Designing a nanobody against a response regulatory domain

How can a binder cover a helical surface where oily side chains lie among polar and charged ones? Burying hydrocarbon is generally favorable, but a polar group stripped of water needs a new partner. This site on a response regulatory domain-containing protein from Eubacteriales poses both demands at once.

Target sequence: MRRIVLDAQYSVMTSALTMALKHGRPDFQVQNAGPKTKDIVKLCRSCRADVLLLEVCPHPPRTLQDRLLLANDLRDVCPHCKTVLLVDEAEYPELATAVCLAKKDHIVDDFVYASVSPAYLSAMMDTL

Starting nanobody: EVQLVESGGGLVQAGGSLRLSCVASGITSDIFWMAWYRQPPGNERDWVATIFISNRNYADSVKGRFTVSRDNAKNTLYLQMNSLEPEDTATYYCWDVENLIWGQGTLVTVSS

Modelled complex:
């Protein structure tokens, strides 16, 4: 069983991600967080999250800076929780490059593009 | 308005050295996440090096030969390039990763 906390800008995206994750792995526990950093960190701690999946966009409170500061705070509170960024590479290609670099620099544990297949996403959540 | 201006490129023989500079102008409190990329002629832009706070990372192809550093008092990012090879020929760009701002580039040509 994997415990996944996620935050995305739109409820449609949240629902799609939850459905994609649970389709092949109904044993996954998926919880939607709100946008506030303190609430996300608190939820991850209280549910002992294995993975935090965060959408990144150019606008507060979901900017790359917002998410990197959150990931840094999370390391102090939930050191076993892995951070994965999600970015719409077609809409925000320069942001997607920065997200890839965040993984390369070991600032976050991994990333996915919005075009990711459900099977690939589930496999990543299971192995992190 | 934040702008990045690279300088220090030029023609150098294989085995030589160059130091590139990237000066940030405009409103910025700190330069803490900056990168160097390069675009060889007719190819895509490739990552070279990153500086994040005190952490520095390099592409395998330049590790041991290139060094990234910064001077916050001058708002300047540096790339020291040693033991240059013809494969290092490219236009070099600095990138403010957090703000998604690119410089205009400086050309480095390494002759054999």
């Amino acid at each position: 069983m994997r415990r996944i906390v996620l935050d995305a800008q739109y409820s449609v995206m949240t629902s799609a991600l939850t459905m994609a994750l649970k389709h092949g792995r109904p044993d996954f526990q998926v919880q939607n967080a709100g946008p506030k950093t303190k609430d996300i960190v608190k939820l991850c701690r209280s549910c002992r999250a294995d993975v935090l999946l965060l959408e990144v966009c150019p606008h507060p409170p979901r900017t790359l800076q917002d998410r990197l500061l959150l990931a840094n705070d999370l390391r102090d509170v939930c050191p076993h929780c892995k951070t994965v960024l999600l970015v719409d590479e077609a809409e925000y290609p320069e942001l997607a490059t920065a997200v890839c670099l965040a993984k390369k620099d070991h600032i976050v544990d991994d990333f996915v593009y919005a075009s990711v297949s459900p099977a690939y996403l589930s496999a990543m959540m299971d192995t992190l | 308005e934040v702008q990045l201006v690279e300088s220090g490129g030029g023609l150098v023989q294989a085995g030589g050295s160059l130091r590139l500079s990237c000066v940030a102008s405009g409103i910025t409190s700190d330069i803490f996440w900056m990168a160097w990329y390069r675009q060889p002629p007719g190819n895509e832009r490739d990552w070279v090096a990153t500086i994040f706070i005190s952490n520095r990372n390099y592409a395998d192809s330049v590790k041991g030969r290139f060094t990234v550093s910064r001077d916050n008092a001058k708002n300047t990012l540096y790339l020291q390039m040693n033991s240059l090879e013809p494969e290092d020929t490219a236009t070099y760009y600095c990138w403010d990763v957090e703000n998604l701002i690119w410089g205009q580039g400086t050309l480095v040509t390494v002759s054999s």

All structures and binding effects here come from computation, not measurement. Residues are numbered sequentially along each chain, not by an antibody scheme. Each variant mutates the incumbent, the best nanobody so far, and is compared with it.

What happens with Phe32 to Asn, Trp33 to Ile and Glu98 to Lys? In CDR1, Phe32 makes no steady contact, while Trp33 rests against target Leu64, Leu68, Leu101, Ala102 and Ile107 and hydrogen-bonds to Asp105. Glu98, in CDR3, hydrogen-bonds to target Gln65.

Prediction: The variant is expected to be a weaker binder and cannot be placed reliably. Losing the broad tryptophan ring may contribute.

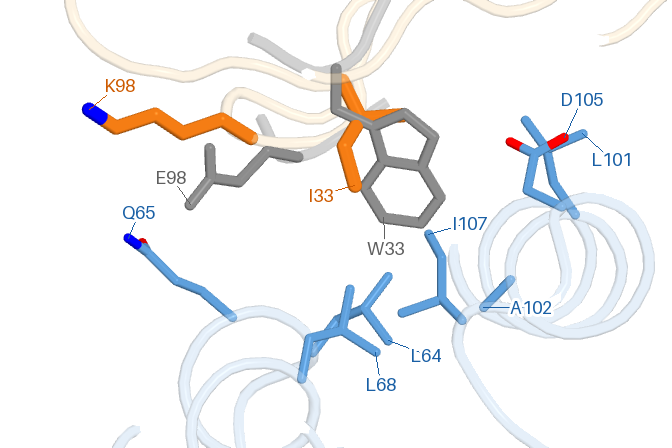
Trp33 to Ile and Glu98 to Lys, overlaid on the incumbent's pose, with old side chains gray, new ones orange, and target residues including Gln65 and Asp105 blue. The close-ups each come from a single predicted structure, whose polar contacts are dashed; the text counts only contacts that most of the models share.

What about Trp33 to Ala, Asn57 to Arg and Glu98 to Val? Besides the Trp33 and Glu98 contacts, this involves a hydrogen bond from Asn57, in CDR2, to target Asp105.

Prediction: A weaker binder is expected, with an uncertain pose. Alanine probably leaves the hydrophobic patch uncovered, though the mutations cannot be separated.

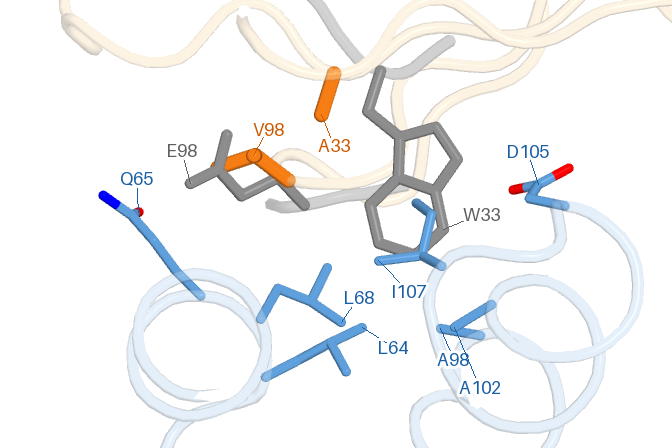
Trp33 to Ala and Glu98 to Val near target Leu64, Gln65, Leu68 and Asp105.

Does Ile31 to Asn matter, at a CDR1 position with no steady target contact?

Prediction: It is expected to make a weaker binder. No dependable pose emerges, and the contacts offer no explanation.

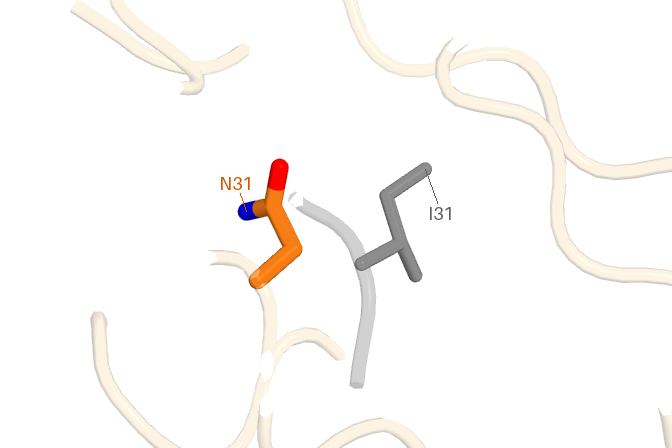
Ile31 to Asn, with no target residue close enough to draw.

How does Ile53 to Pro fare, given that this CDR2 isoleucine has no lasting contact either?

Prediction: This too is expected to be a weaker binder, its placement unresolved. Proline restricts the backbone, perhaps unhelpfully in this setting.

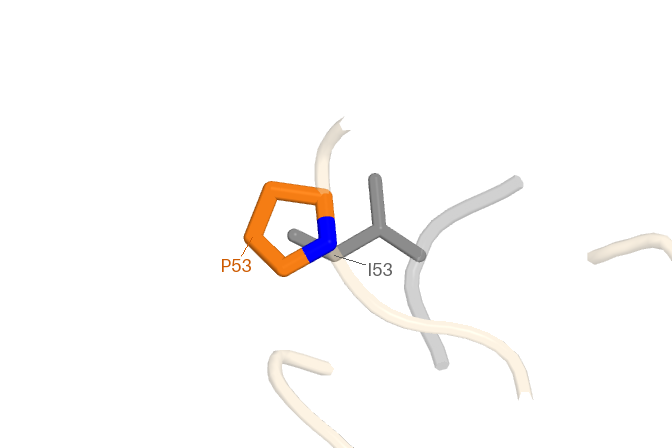
Ile53 to Pro, with no target residue within drawing range.

What follows from Phe52 to Leu, Asn55 to Asp and Leu100 to Val? In CDR2, Phe52 lies against target Ile107 and Asn55 has no steady partner. Leu100, in CDR3, meets target Leu95.

Prediction: A far weaker binder is expected, without a reliable pose. The smaller hydrophobic side chains may no longer reach their partners.

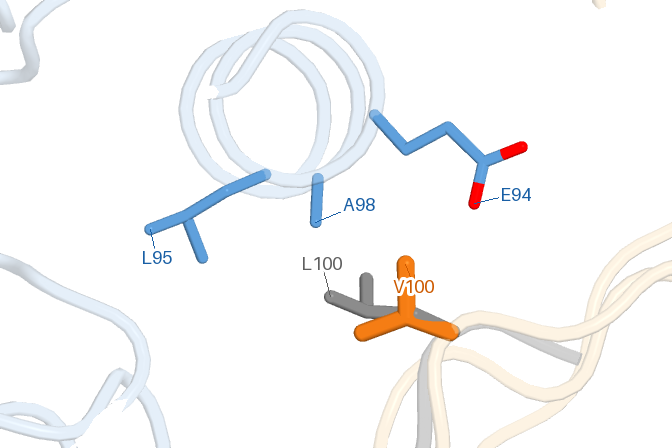
Leu100 to Val, overlaid on the incumbent's pose, near target Glu94, Leu95 and Ala98.

And Asn57 to Gly alone, replacing a hydrogen-bond partner of target Asp105?

Prediction: The variant is expected to be a far weaker binder, so the starting design remains the incumbent. The pose is uncertain, but a lost bond or a floppier loop could be responsible.

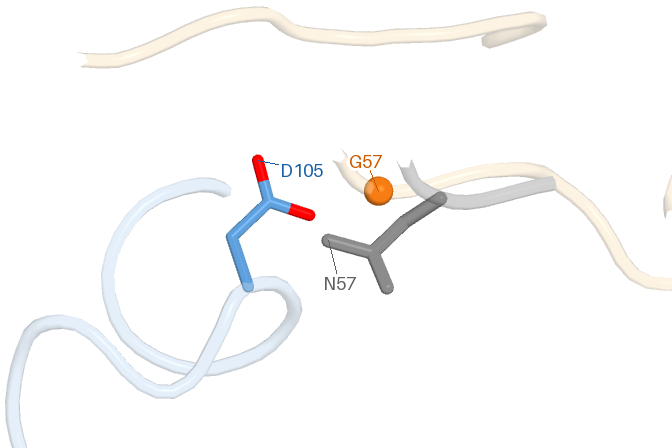
Asn57 to Gly beside target Asp105.

What if Ile31 to Asn and Trp33 to Ile accompany Val97 to Tyr? Ile31 has no steady contact, Trp33 covers the hydrophobic patch, and Val97, in CDR3, touches target Ala98 and Leu101.

Prediction: This is expected to be a far stronger binder and becomes the incumbent. The pose shifts. Tyr97 covers target Leu64, Leu68, Leu101, Ala102, Asp105 and Ile107, hydrogen-bonding to Asp105 and the backbone of Leu101 and Ala102. Ile33 meets target Gln65, Leu68 and Leu69, with a backbone hydrogen bond to Gln65, which Asn31 only grazes. Binder Thr50 gains a hydrogen bond to target Asp105 as binder Asn57 loses its own.

Tyrosine seems to inherit tryptophan's role, offering a ring to the leucines and a hydroxyl to polar groups. That could explain why Ile33 is now tolerated, though no single mutation can claim the gain.

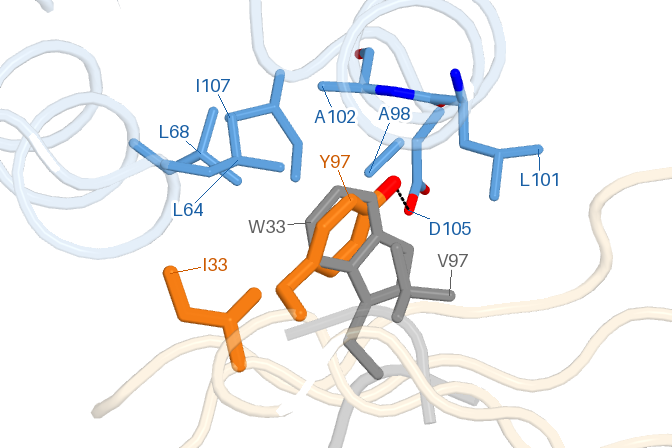
Val97 to Tyr and Trp33 to Ile among target Leu64, Leu68, Leu101, Asp105 and Ile107.

What does reversing a charge with Glu98 to Lys do, where glutamate now leans on target Gln65?

Prediction: A stronger binder is expected, and the mutation is kept. Lys98 still touches target Gln65, and binder Phe32 now settles against it too. No salt bridge appears, so the benefit may lie in that adjusted packing.

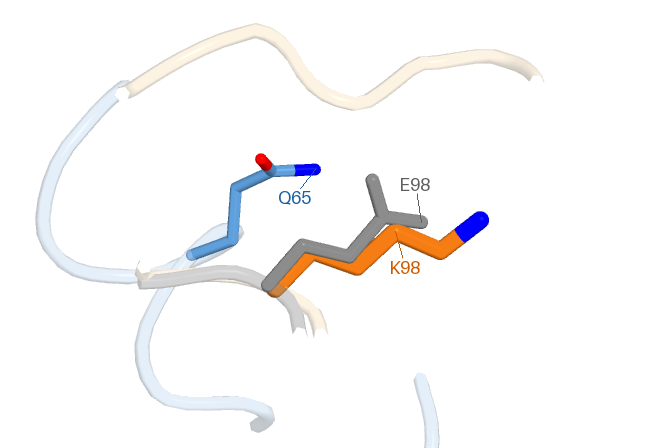
Glu98 to Lys beside target Gln65.

How does Ile53 to Pro fare in this incumbent, where isoleucine just brushes target Leu69?

Prediction: The variant is expected to be a stronger binder and takes over as incumbent. Pro53 sits against target Leu69. The shifted pose probably gives the ring a surface to meet, which would explain why the same mutation hurts the starting design.

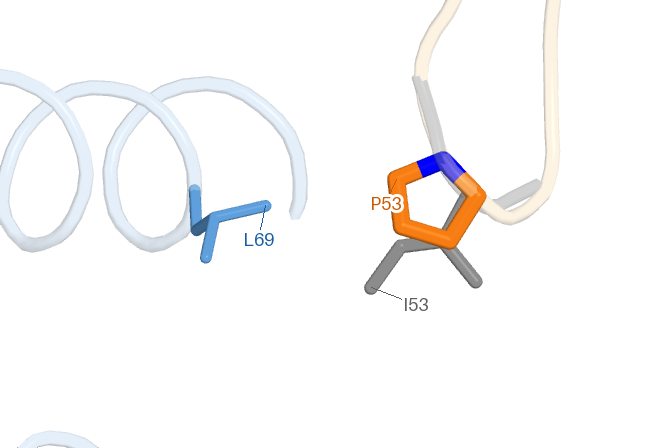
Ile53 to Pro beside target Leu69.

What comes of Phe32 to Trp? Phe32 touches target Gln65 and Leu69, and its backbone hydrogen-bonds to Gln65.

Prediction: Binding is expected to be about the same, and Phe32 stays. Tryptophan keeps those contacts, while binder Tyr97 loses its bond to the backbone of target Ala102. The larger ring apparently adds little.

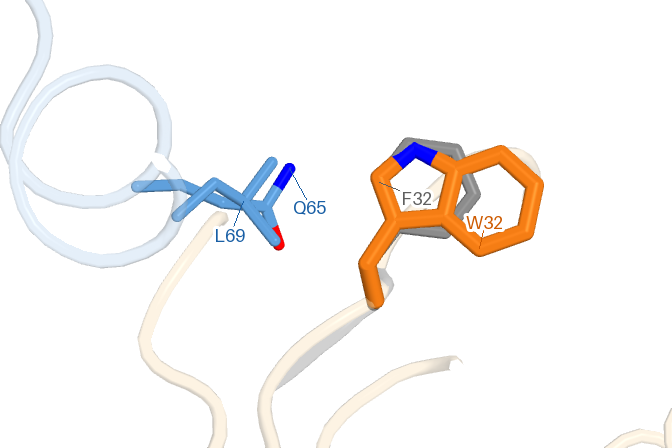
Phe32 to Trp near target Gln65 and Leu69.

And Ile33 to Val, shortening a residue that contacts target Gln65, Leu68 and Leu69?

Prediction: A comparable binder is expected, so Ile33 remains. Valine loses target Leu68 but keeps the other contacts, including the backbone hydrogen bond, and these seem sufficient.

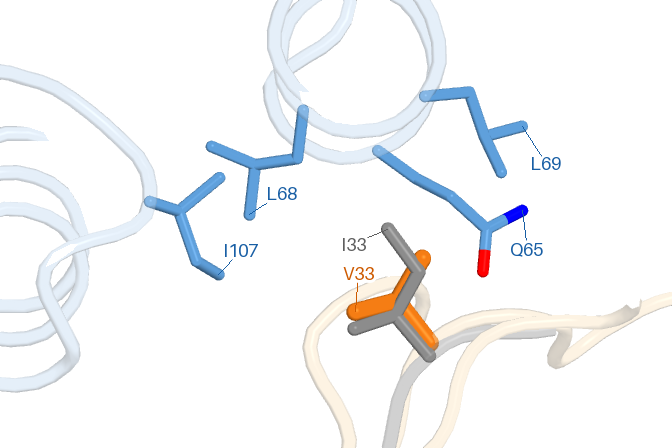
Ile33 to Val near target Gln65, Leu68, Leu69 and Ile107.

What is the effect of Trp95 to Asn, where the CDR3 ring lies on target Ala98 and Leu101?

Prediction: It is expected to give a far weaker binder. Asn95 scarcely reaches target Leu101, whose backbone loses hydrogen bonds from binder Tyr37 and Tyr97. Tryptophan probably both buries hydrophobic surface and steadies its neighbors.

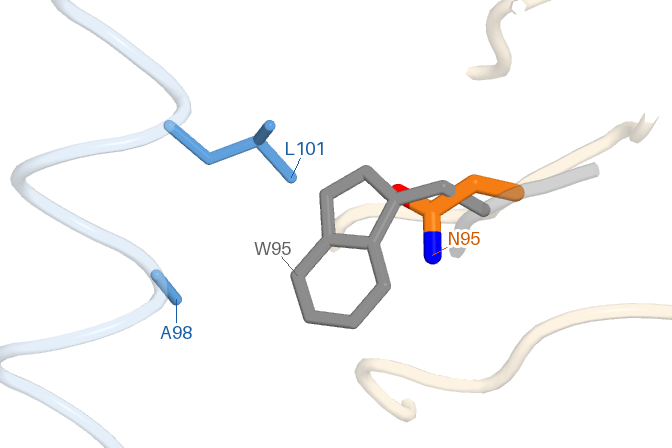
Trp95 to Asn near target Ala98 and Leu101.

How about Asn31 to His, Phe52 to Tyr and Leu100 to Phe? Asn31 grazes target Gln65, Phe52 touches target Asn72 and Ile107, and Leu100 meets target Leu95.

Prediction: The combination is expected to be a far weaker binder. His31 and Tyr52 keep the old contacts, and Phe100 adds target Leu64, Glu94 and Ala98, but binder Tyr37 loses its bond to target Leu101. The added bulk may disturb the fit, though the contacts do not clearly explain so large a loss.

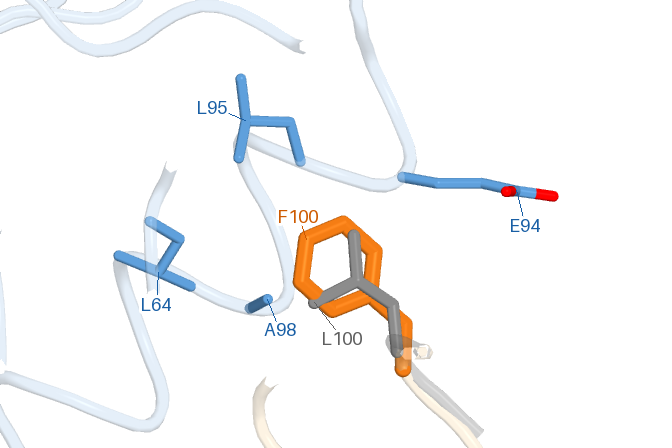
Leu100 to Phe near target Leu64, Glu94, Leu95 and Ala98.

What does Tyr97 to Ile do, where tyrosine spans the hydrophobic patch and bonds to target Asp105 and nearby backbone?

Prediction: A weaker binder is expected. Ile97 touches target Leu64, Gln65 and Leu68 without hydrogen bonds, and binder Trp47 and Thr50 lose theirs to target Asp105. Hydrophobicity alone seems insufficient here.

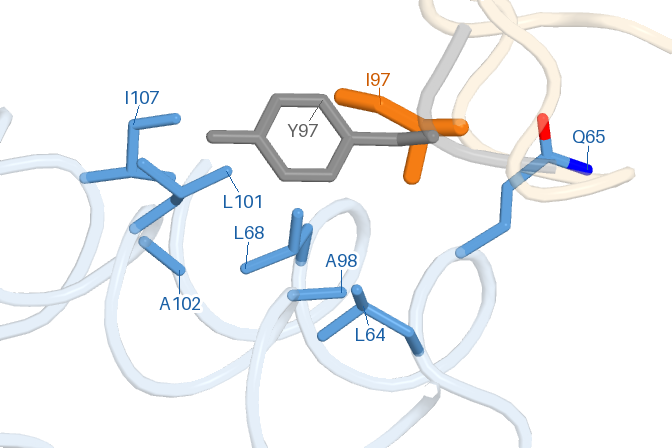
Tyr97 to Ile among target Leu64, Gln65, Leu68 and Leu101.

What about Ile33 to Tyr, putting a ring where isoleucine meets target Gln65, Leu68 and Leu69?

Prediction: This variant is expected to be a weaker binder. Tyr33 reaches target Ile107 and bonds to the backbone of Leu68 but leaves Gln65. Binder Phe52 and Asn55 lose their hold on target Asn72. These losses apparently outweigh gains that include bonds from binder Asn57 to the target backbone.

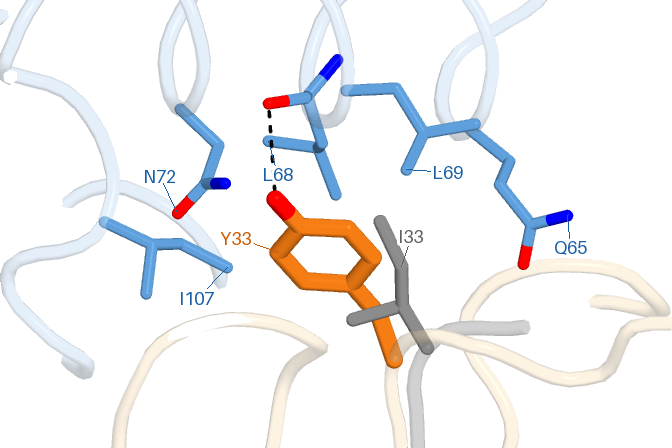
Ile33 to Tyr near target Gln65, Leu68, Leu69, Asn72 and Ile107.

What results from Phe32 to Glu, Asn55 to His and Tyr97 to Arg? Phe32 contacts target Gln65 and Leu69, Asn55 hydrogen-bonds to target Asn72, and Tyr97 fills the patch beside target Asp105.

Prediction: A far weaker binder is expected. Arg97 forms a salt bridge with target Asp105 but covers less of the patch. Glu32 and His55 hardly touch the target, and CDR1 loses its backbone bonds to target Gln65. The charge pair probably cannot repay all this.

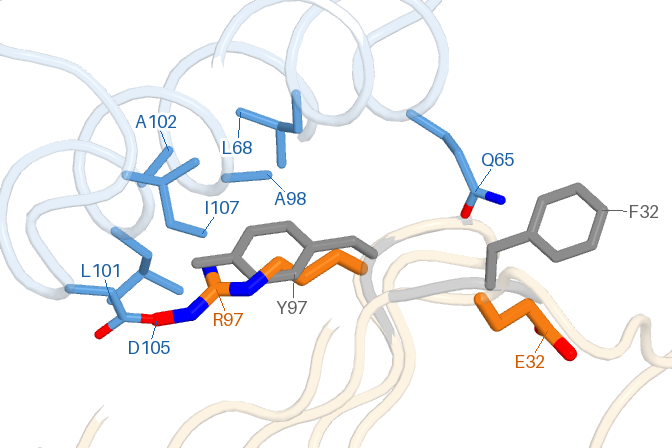
Tyr97 to Arg and Phe32 to Glu near target Gln65, Leu68, Asp105 and Ile107.

And if Tyr97 to Arg, at that same patch, comes with Asp30 to Ser and Phe32 to Val? Both original CDR1 residues bond to target Gln65 through their backbones.

Prediction: Again the variant is expected to be a far weaker binder. The salt bridge forms and Val32 touches target Gln65 and Leu69, but Ser30 only skims Gln65 and the CDR1 backbone bonds disappear. Arginine is a shared suspect, though it is never tested alone.

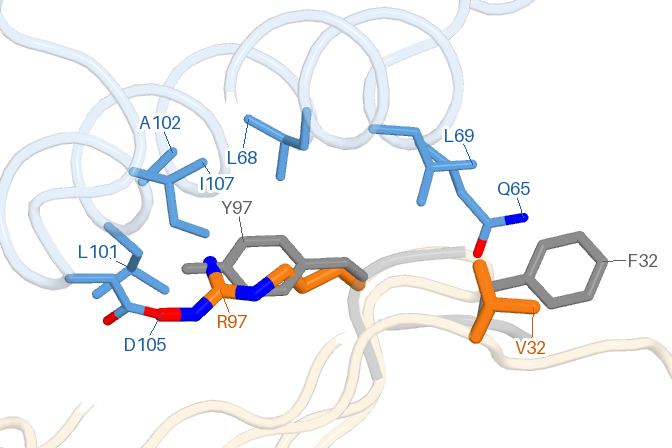
Tyr97 to Arg and Phe32 to Val near target Gln65, Leu69, Asp105 and Ile107.

The best design carries Ile31 to Asn, Trp33 to Ile, Ile53 to Pro, Val97 to Tyr and Glu98 to Lys. It is expected to be a far stronger binder than the start, with a confidently modelled interface.

Final sequence: EVQLVESGGGLVQAGGSLRLSCVASGITSDNFIMAWYRQPPGNERDWVATIFPSNRNYADSVKGRFTVSRDNAKNTLYLQMNSLEPEDTATYYCWDYKNLIWGQGTLVTVSS

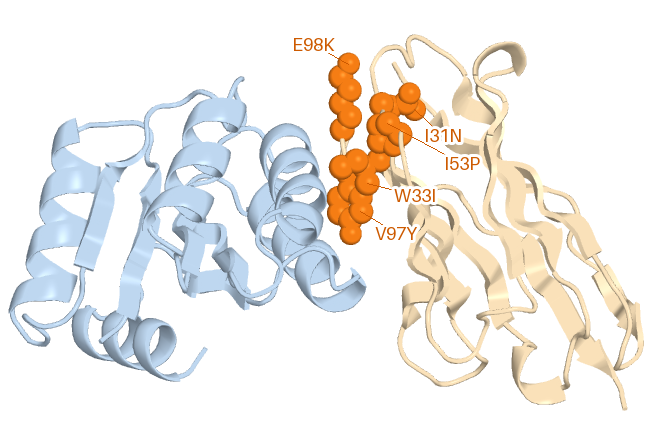
The final complex, with the target pale blue, the binder pale orange and mutated side chains as orange spheres.

What, then, does this target want? The predictions favor hydrophobic cover with hydrogen bonds built in. Binder Tyr97 supplies both around target Leu101 and Asp105, supported by the binder's large Trp95 ring and by bonds from its Tyr37, Trp47 and Thr50.

Around target Gln65 and Leu69, they favor backbone hydrogen bonds from binder positions 30, 32 and 33, with an aromatic residue at 32, isoleucine or valine at 33, lysine at 98 and, in this pose, proline at 53. Binder Phe52, Asn55 and Leu100 hold the edges.

They disfavor asparagine at binder position 95, tyrosine at 33 alongside Tyr97, and isoleucine or probably arginine at 97. In these models, extra contacts or a salt bridge are a poor trade for the existing network of packing and hydrogen bonds.